Designing a minibinder against ZapA

A binder for this site on ZapA, a cell division protein from Gammaproteobacteria, has to meet helix, strand and loop at once. The surface mixes charged groups with nonpolar ones, and any polar group that gives up water on binding needs a suitable partner in return.

The target sequence is: MAKKLPYRAVTASGNQFEFEFPLHPDTASSVHVHNLLDVLLGTLDRELRHVPGVSNGDVLQALAMLLAVRTRILPGREEMLAGLSRELLESALAAAVSEPPGNLPPEQPREVH

The starting design, a helical minibinder of 69 residues, is: SLEARIRALQKILKALQKIEAKYKAKLAKSKSTAERRKLEDILDGIGRAERFTEFKIAMLKQDLAAQQQ

A model of the two together, with the target as the first chain:
């Protein structure tokens, strides 16, 4: 059974999105992947709380440039690393944007007591 | 056992959710910029702990499912 990395994101309006990202077979530590993902998203969310009016397109562009910069500075063959980065991004997007029948607009936030 | 570890983590998650609800209620009533920022920092920390606990539970459940095949 292939491993999945779960992640729950909460929007500013309180809507919850749950993801299950496939983990690449060569993943060295799912704990490191989870923690890095959580830090990056948390840092971005904090910035967006404090800076009004940041467009969604600007957010997406910055994230794409972040991946490109990080890929370029890694040691190794540049073309191979760029290929890996594209593969990882495509896999994550496919998982995140899957739309089963009945997938509807954002839901109300839920709290567990 | 995997089941026992999952149960222990679920108890921790419930405790975190109760604390989160307490601070969310305080934030909803707060009007001071300084107090709201402090409460948001606290809630950010609680949220990180909740997501990590959820992650650990999910990974153990995947291990358990694989063990039972």
């Amino acid at each position: 059974m292939a491993k999945k990395l779960p992640y729950r994101a909460v929007t500013a309006s309180g809507n919850q999105f749950e993801f299950e990202f496939p983990l690449h077979p060569d993943t060295a530590s799912s704990v490191h992947v989870h923690n890095l993902l959580d830090v990056l998203l948390g840092t971005l969310d904090r910035e967006l709380r404090h800076v009004p009016g940041v467009s969604n397109g600007d957010v997406l562009q910055a994230l794409a440039m972040l991946l490109a910069v990080r890929t370029r500075i890694l040691p190794g063959r540049e073309e191979m690393l760029a290929g890996l980065s594209r593969e990882l991004l495509e896999s994550a997007l496919a998982a995140a944007v899957s739309e089963p029948p009945g997938n509807l607009p954002p839901e109300q936030p839920r709290e567990v007591h | 056992s995997l089941e026992a570890r999952i149960r222990a983590l679920q108890k921790i998650l419930k405790a975190l959710q109760k604390i989160e609800a307490k601070y969310k209620a305080k934030l909803a009533k707060s009007k001071s910029t300084a107090e709201r920022r402090k409460l948001e920092d606290i809630l950010d920390g609680i949220g990180r702990a909740e997501r990590f606990t959820e992650f650990k539970i999910a990974m153990l459940k995947q291990d358990l499912a694989a063990q039972q095949q």

All structures here, and all gains, losses and ties in binding, come from computation rather than measurement. Each step makes substitutions in the baseline, the best design so far, and is compared with it. Substituted positions always belong to the binder, and lie in its second helix unless noted.

The R51S variant and the baseline are predicted to bind about equally: true or false? False; the variant is predicted to bind far worse. The binder's R51 lies against the target's Y7, hydrogen bonds to it and forms a salt bridge with the target's D38. With serine, no reliable bound arrangement emerges, probably because this short, neutral side chain has neither the reach nor the charge required. R51 stays.

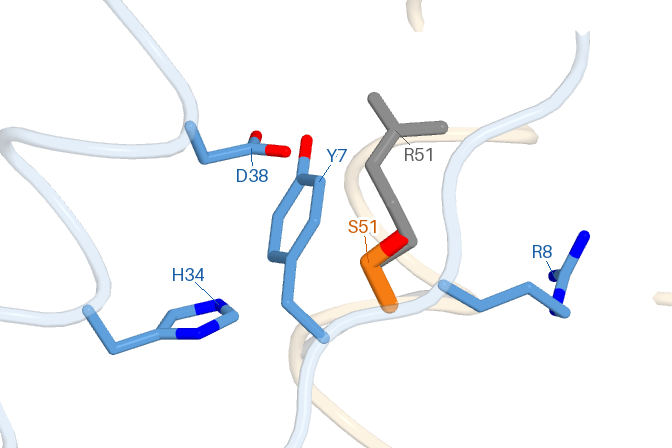
R51S, overlaid on the baseline's pose near Y7, R8, H34 and D38, with the old side chain gray, the new one orange and target residues blue. In every panel, a dashed line is a polar contact in that particular model; only those that persist from model to model count as bonds in the text.

What is the predicted consequence of A58S for binding? Essentially none. Alanine rests against the target's P6, and serine does the same. The added hydroxyl finds no new partner, and the baseline keeps alanine.

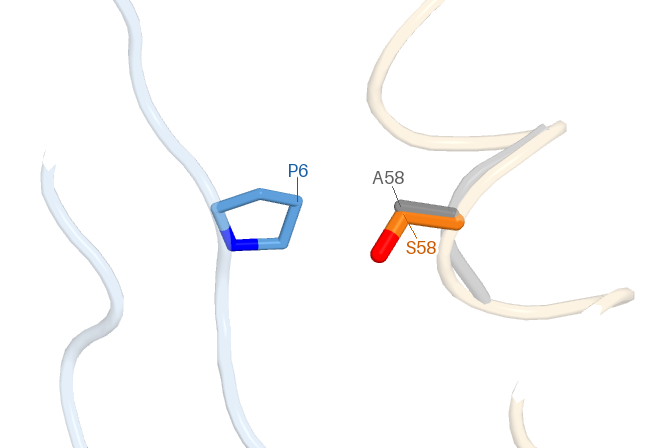
A58S beside the target's P6.

Is the target predicted to be bound less tightly after E40D? No, far more tightly. Glutamate makes no lasting contact, whereas aspartate forms salt bridges with the target's R49 and R110, a backbone hydrogen bond with R110 and a contact with V112. Nearby, the binder's R36 gains a hydrogen bond to the backbone of the target's E111, and the binder's D41 pairs with the target's R46, although the binder's F55 loses touch with the target's P6. Since the charge is unchanged, the shorter side chain probably places it better between the arginines. E40D enters the baseline.

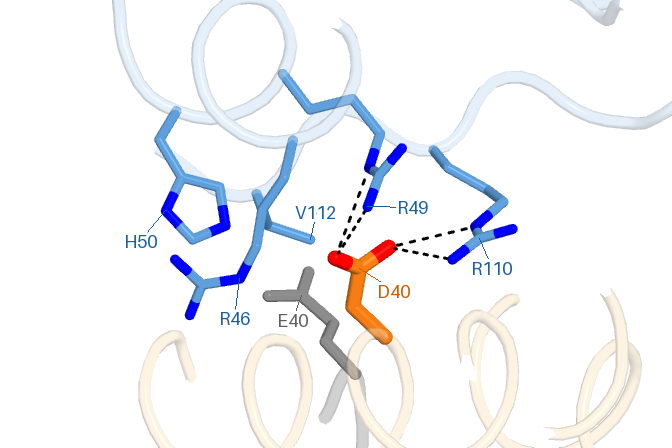
E40D among the target's R46, R49, H50, R110 and V112.

Is the D63E variant expected to keep, gain or lose binding? It is expected to lose a great deal. Aspartate forms a salt bridge with the target's K3, while glutamate holds no steady contact. The binder's F55 also shifts from the target's L5 to P6. An extra methylene seems enough to misplace the charge, so D63 stays.

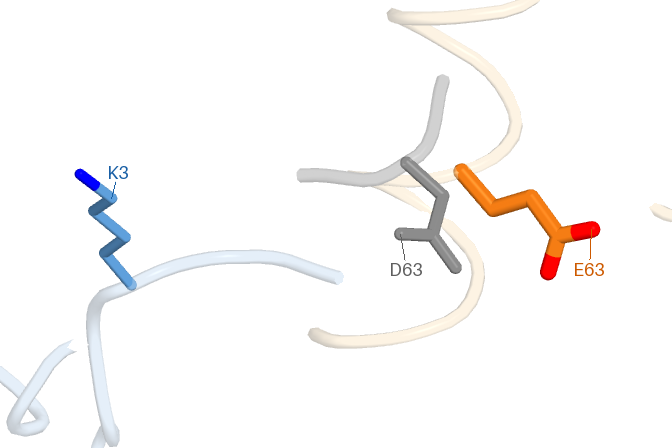
D63E near the target's K3.

True or false: is the I12L+D40E+D63E variant predicted to bind less tightly than the baseline? True, far less tightly. The complex can no longer be modelled with confidence. I12, in the binder's first helix, has no regular target contact, but D40 and D63 both make salt bridges. Glutamate has already fared worse than aspartate at each, which makes them plausible causes, though the effect of I12L cannot be separated. None of the three is kept.

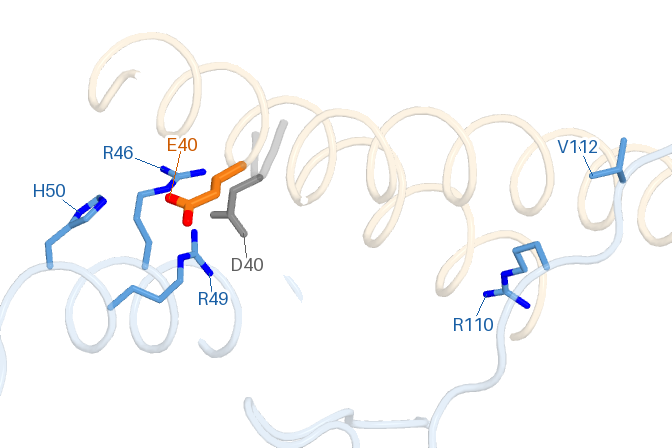
D40E, one of this step's substitutions, with the target's R46, R49, H50, R110 and V112.

The D44K variant and the baseline are predicted to bind about equally: true or false? False; predicted binding is much weaker. The binder's D44 pairs with the target's R49 and R110, and the lysine variant has no dependable placement on the target. Reversing the charge presumably turns attraction to these arginines into repulsion. D44 stays.

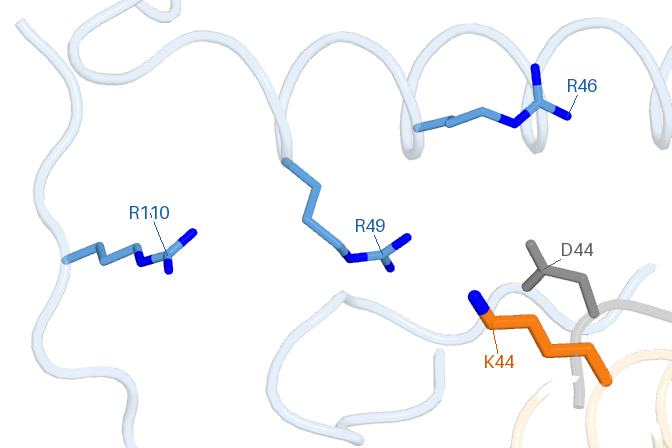
D44K facing the target's R46, R49 and R110.

How does Q62E affect predicted binding? It reduces it sharply. Glutamine hydrogen bonds to the backbone of the target's K4, and with glutamate the binding arrangement becomes uncertain. An acid might look attractive near lysines, but a carboxylate cannot donate a hydrogen bond as an amide can, which may explain the loss. Q62 is retained.

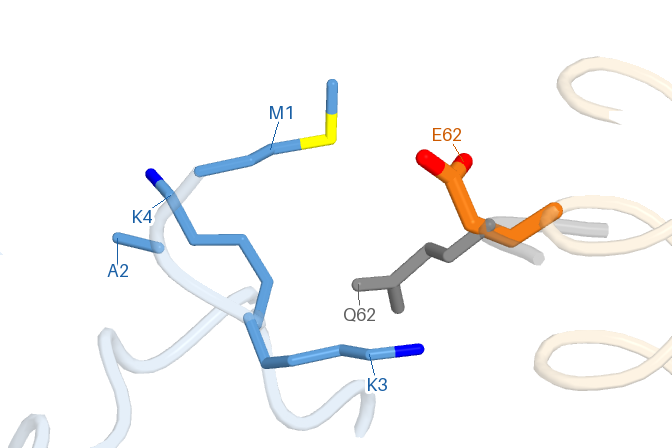
Q62E alongside the target's M1, A2, K3 and K4.

Is the target predicted to be bound less tightly after L27Y+F55Y+A66E? No, more tightly. In the binder's first helix, L27 only grazes the target's R110, whereas tyrosine lies against it and hydrogen bonds to the backbone of the target's E111. Y55 keeps phenylalanine's contacts with the target's L5, S30, V31 and H34, adds P6, and hydrogen bonds to S30 and the V31 backbone. Position 66, previously without a steady partner, now touches the target's M1 and forms a salt bridge with K3. The binder's F52 also gains contact with the target's V31. Any of the substitutions could contribute, and all three enter the baseline.

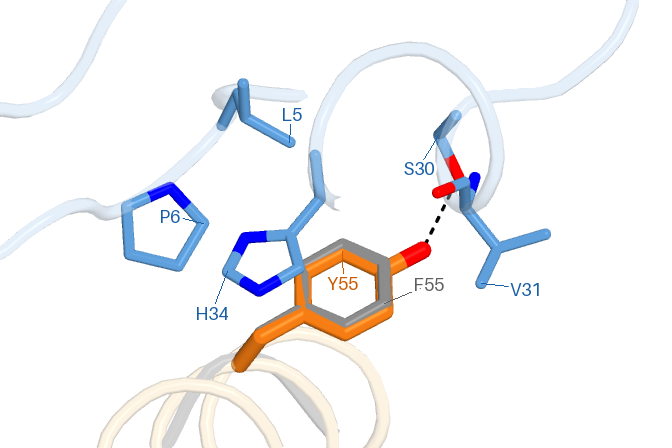
F55Y, one of this step's substitutions, with the target's L5, P6, S30, V31 and H34.

On this baseline, is A58S expected to keep, gain or lose binding? It is likely to keep it. Serine again matches alanine's contact with the target's P6. A hydrogen bond appears between the binder's R37 and the backbone of the target's H113, without evident benefit. Either small residue seems to fit, and alanine remains.

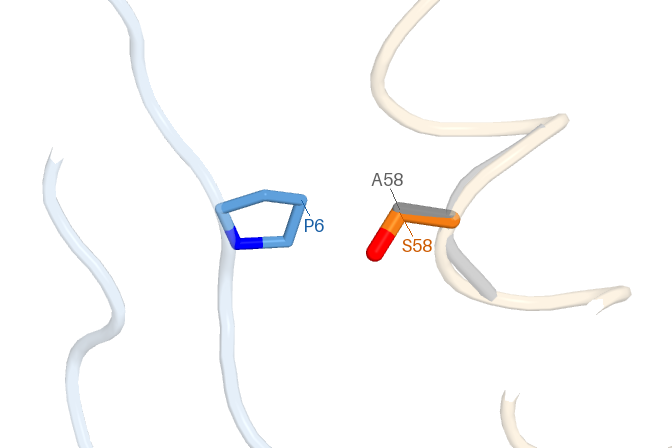
A58S next to the target's P6.

True or false: is the Y55M variant predicted to bind less tightly than the baseline? True, less tightly. Methionine still touches the target's V31 and H34, but gives up L5, P6, S30 and the tyrosine's hydrogen bonds. The binder's Y27 loses its bond to the target's E111, and the binder's F52 its contact with H34; a new bond from the binder's R37 to the target's V112 backbone does not compensate. A broad ring with a hydroxyl apparently suits this partly polar patch better than a flexible chain. Y55 stays.

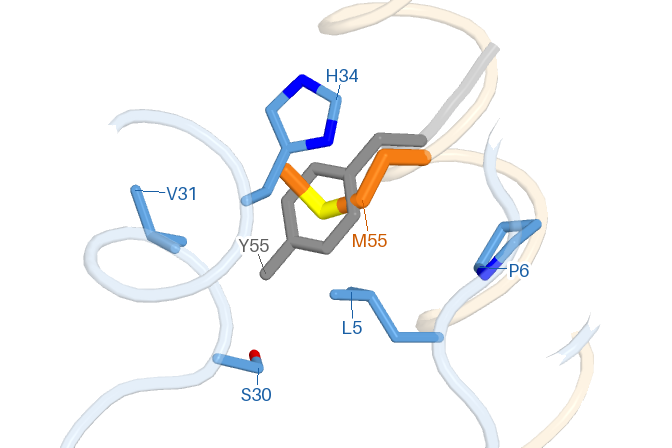
Y55M against the target's L5, P6, S30, V31 and H34.

The R51Q variant and the baseline are predicted to bind about equally: true or false? False; the prediction is far worse. Glutamine touches the target's Y7 and D38 and hydrogen bonds to H34 and the R8 backbone, but arginine's salt bridge with D38 and hydrogen bond to Y7 are gone. The binder's E50, R37 and F52 also part from the target's R8, H50 and V31, respectively. Neutral hydrogen bonds seem a poor exchange for the charge pair, and R51 stays.

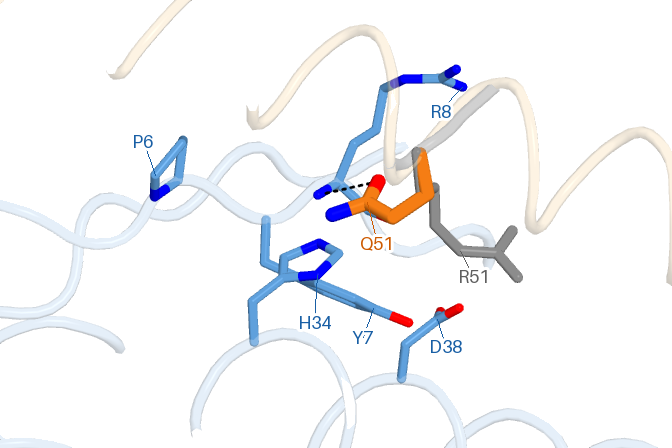
R51Q with the target's P6, Y7, R8, H34 and D38.

What does L39Y do to predicted binding? It leaves it about the same. Leucine only brushes the target's R110, and tyrosine finds no stable partner, suggesting that this position lies outside the working interface. The binder's R37 and D40 gain contacts with the target's V112 and R49, respectively, to little effect. Leucine is kept.

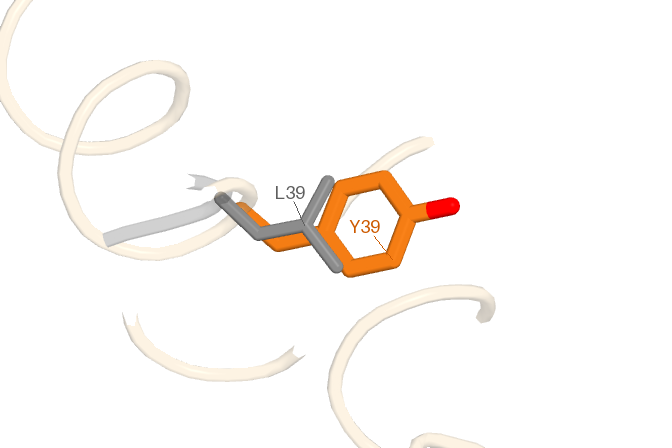
L39Y, with no target residue close enough to be drawn.

Is the target predicted to be bound less tightly after D63Q? Yes, far less tightly. The salt bridge with the target's K3 disappears, glutamine makes no lasting contact, and the binder's M59 and Q62 also lose touch with K3. Since glutamate fares badly too, the position seems to need aspartate's short reach together with its charge. D63 remains.

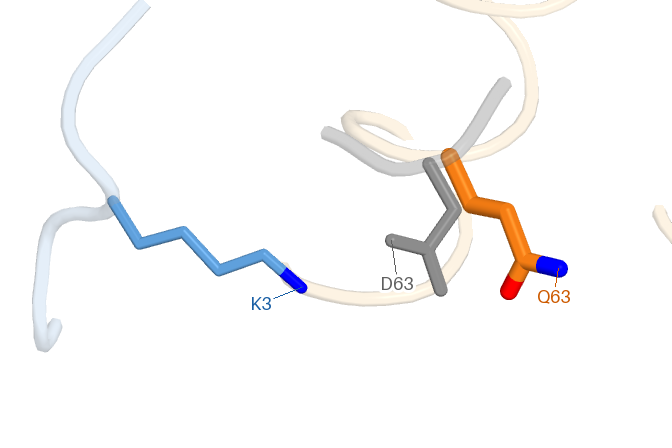
D63Q near the target's K3.

Is the F52Y variant expected to keep, gain or lose binding? It is expected to keep it. Phenylalanine contacts the target's V31 and H34, while tyrosine contacts only V31 and makes no hydrogen bond to the target. New contacts from the binder's R37 and Q62 to the target's V112 and K4, respectively, may offset the loss. F52 stays.

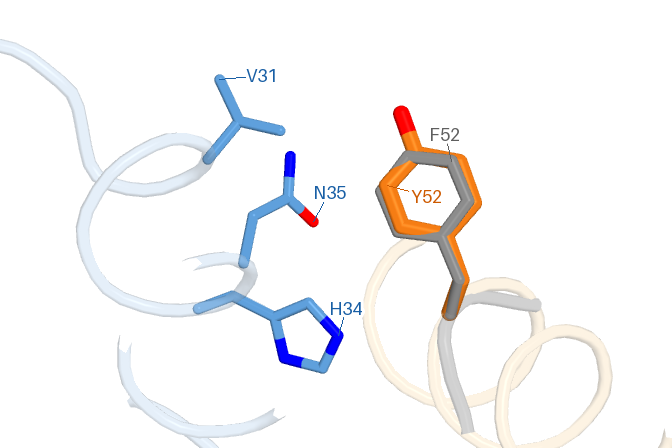
F52Y beside the target's V31, H34 and N35.

True or false: is the T33L variant predicted to bind less tightly than the baseline? False; it is predicted to bind more tightly. Threonine scarcely reaches the target's V112 and H113, whereas leucine settles against both. The binder's R37 bonds to the V112 backbone and its D40 presses against the target's R49, but both changes also accompany the neutral L39Y. The larger nonpolar side chain is therefore the likelier source of the gain. T33L enters the baseline.

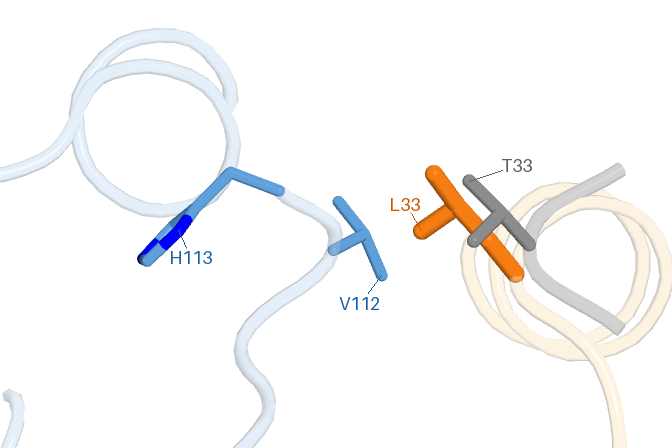
T33L with the target's V112 and H113.

The R51M variant and the baseline are predicted to bind about equally: true or false? False; predicted binding falls steeply. Methionine offers a long side chain, but cannot reproduce arginine's salt bridge with the target's D38 or its hydrogen bonding to Y7, and no trustworthy complex emerges. Together with serine and glutamine, it suggests that the charged end of arginine is what matters. R51 stays.

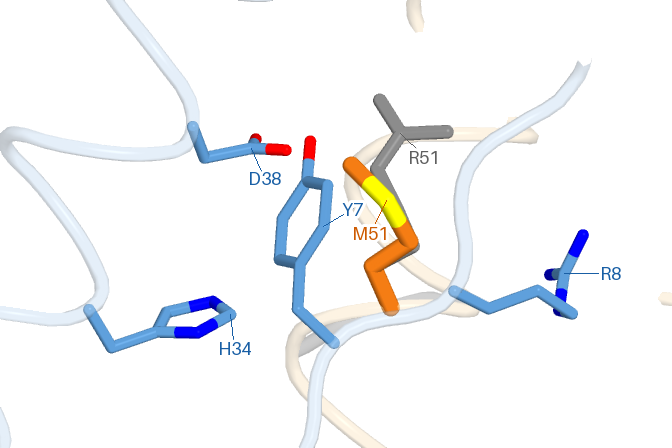
R51M, overlaid on the baseline's pose near the target's Y7, R8, H34 and D38.

The best design overall carries L27Y+T33L+E40D+F55Y+A66E. It is predicted to bind far better than the starting design, with a confidently modelled interface, and its sequence is: SLEARIRALQKILKALQKIEAKYKAKYAKSKSLAERRKLDDILDGIGRAERFTEYKIAMLKQDLAEQQQ

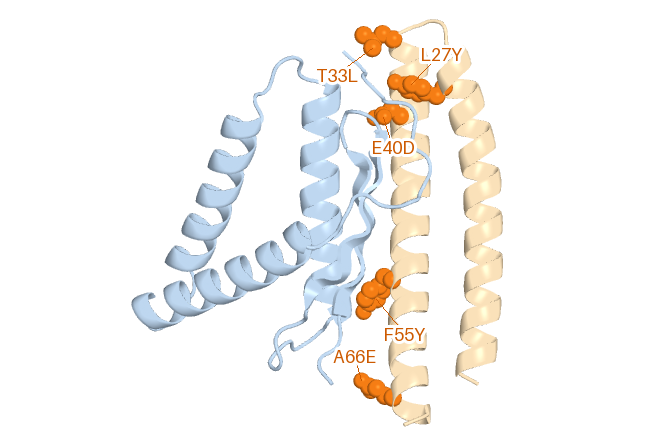
The final complex, with the target pale blue, the binder pale orange and side chains that differ from the start as orange spheres.

For this target, the predictions favor precisely placed charges along the binder's second helix: aspartates at 40 and 44 for the target's R49 and R110, arginine at 51 for its Y7 and D38, and aspartate at 63 for its K3. Glutamine at 62 suits the backbone of the target's K4. The binder's D41, E50 and E54 add salt bridges to the target's R46 and R8, though they are not varied here.

Around these charges, the predictions favor tyrosine at 55 and an aromatic ring at 52 over the target's V31 and H34 patch, and leucine at 33 against its V112 and H113. Alanine and serine serve equally at 58, as do leucine and tyrosine at 39. Y27 and E66 are supported only as part of a combination, and the contacts of E66 do not persist in the final model. The predictions argue against lengthening the aspartates at 40 or 63, neutralizing 51 or 63, reversing the charge at 44, placing an acid at 62, or trading the ring at 55 for methionine.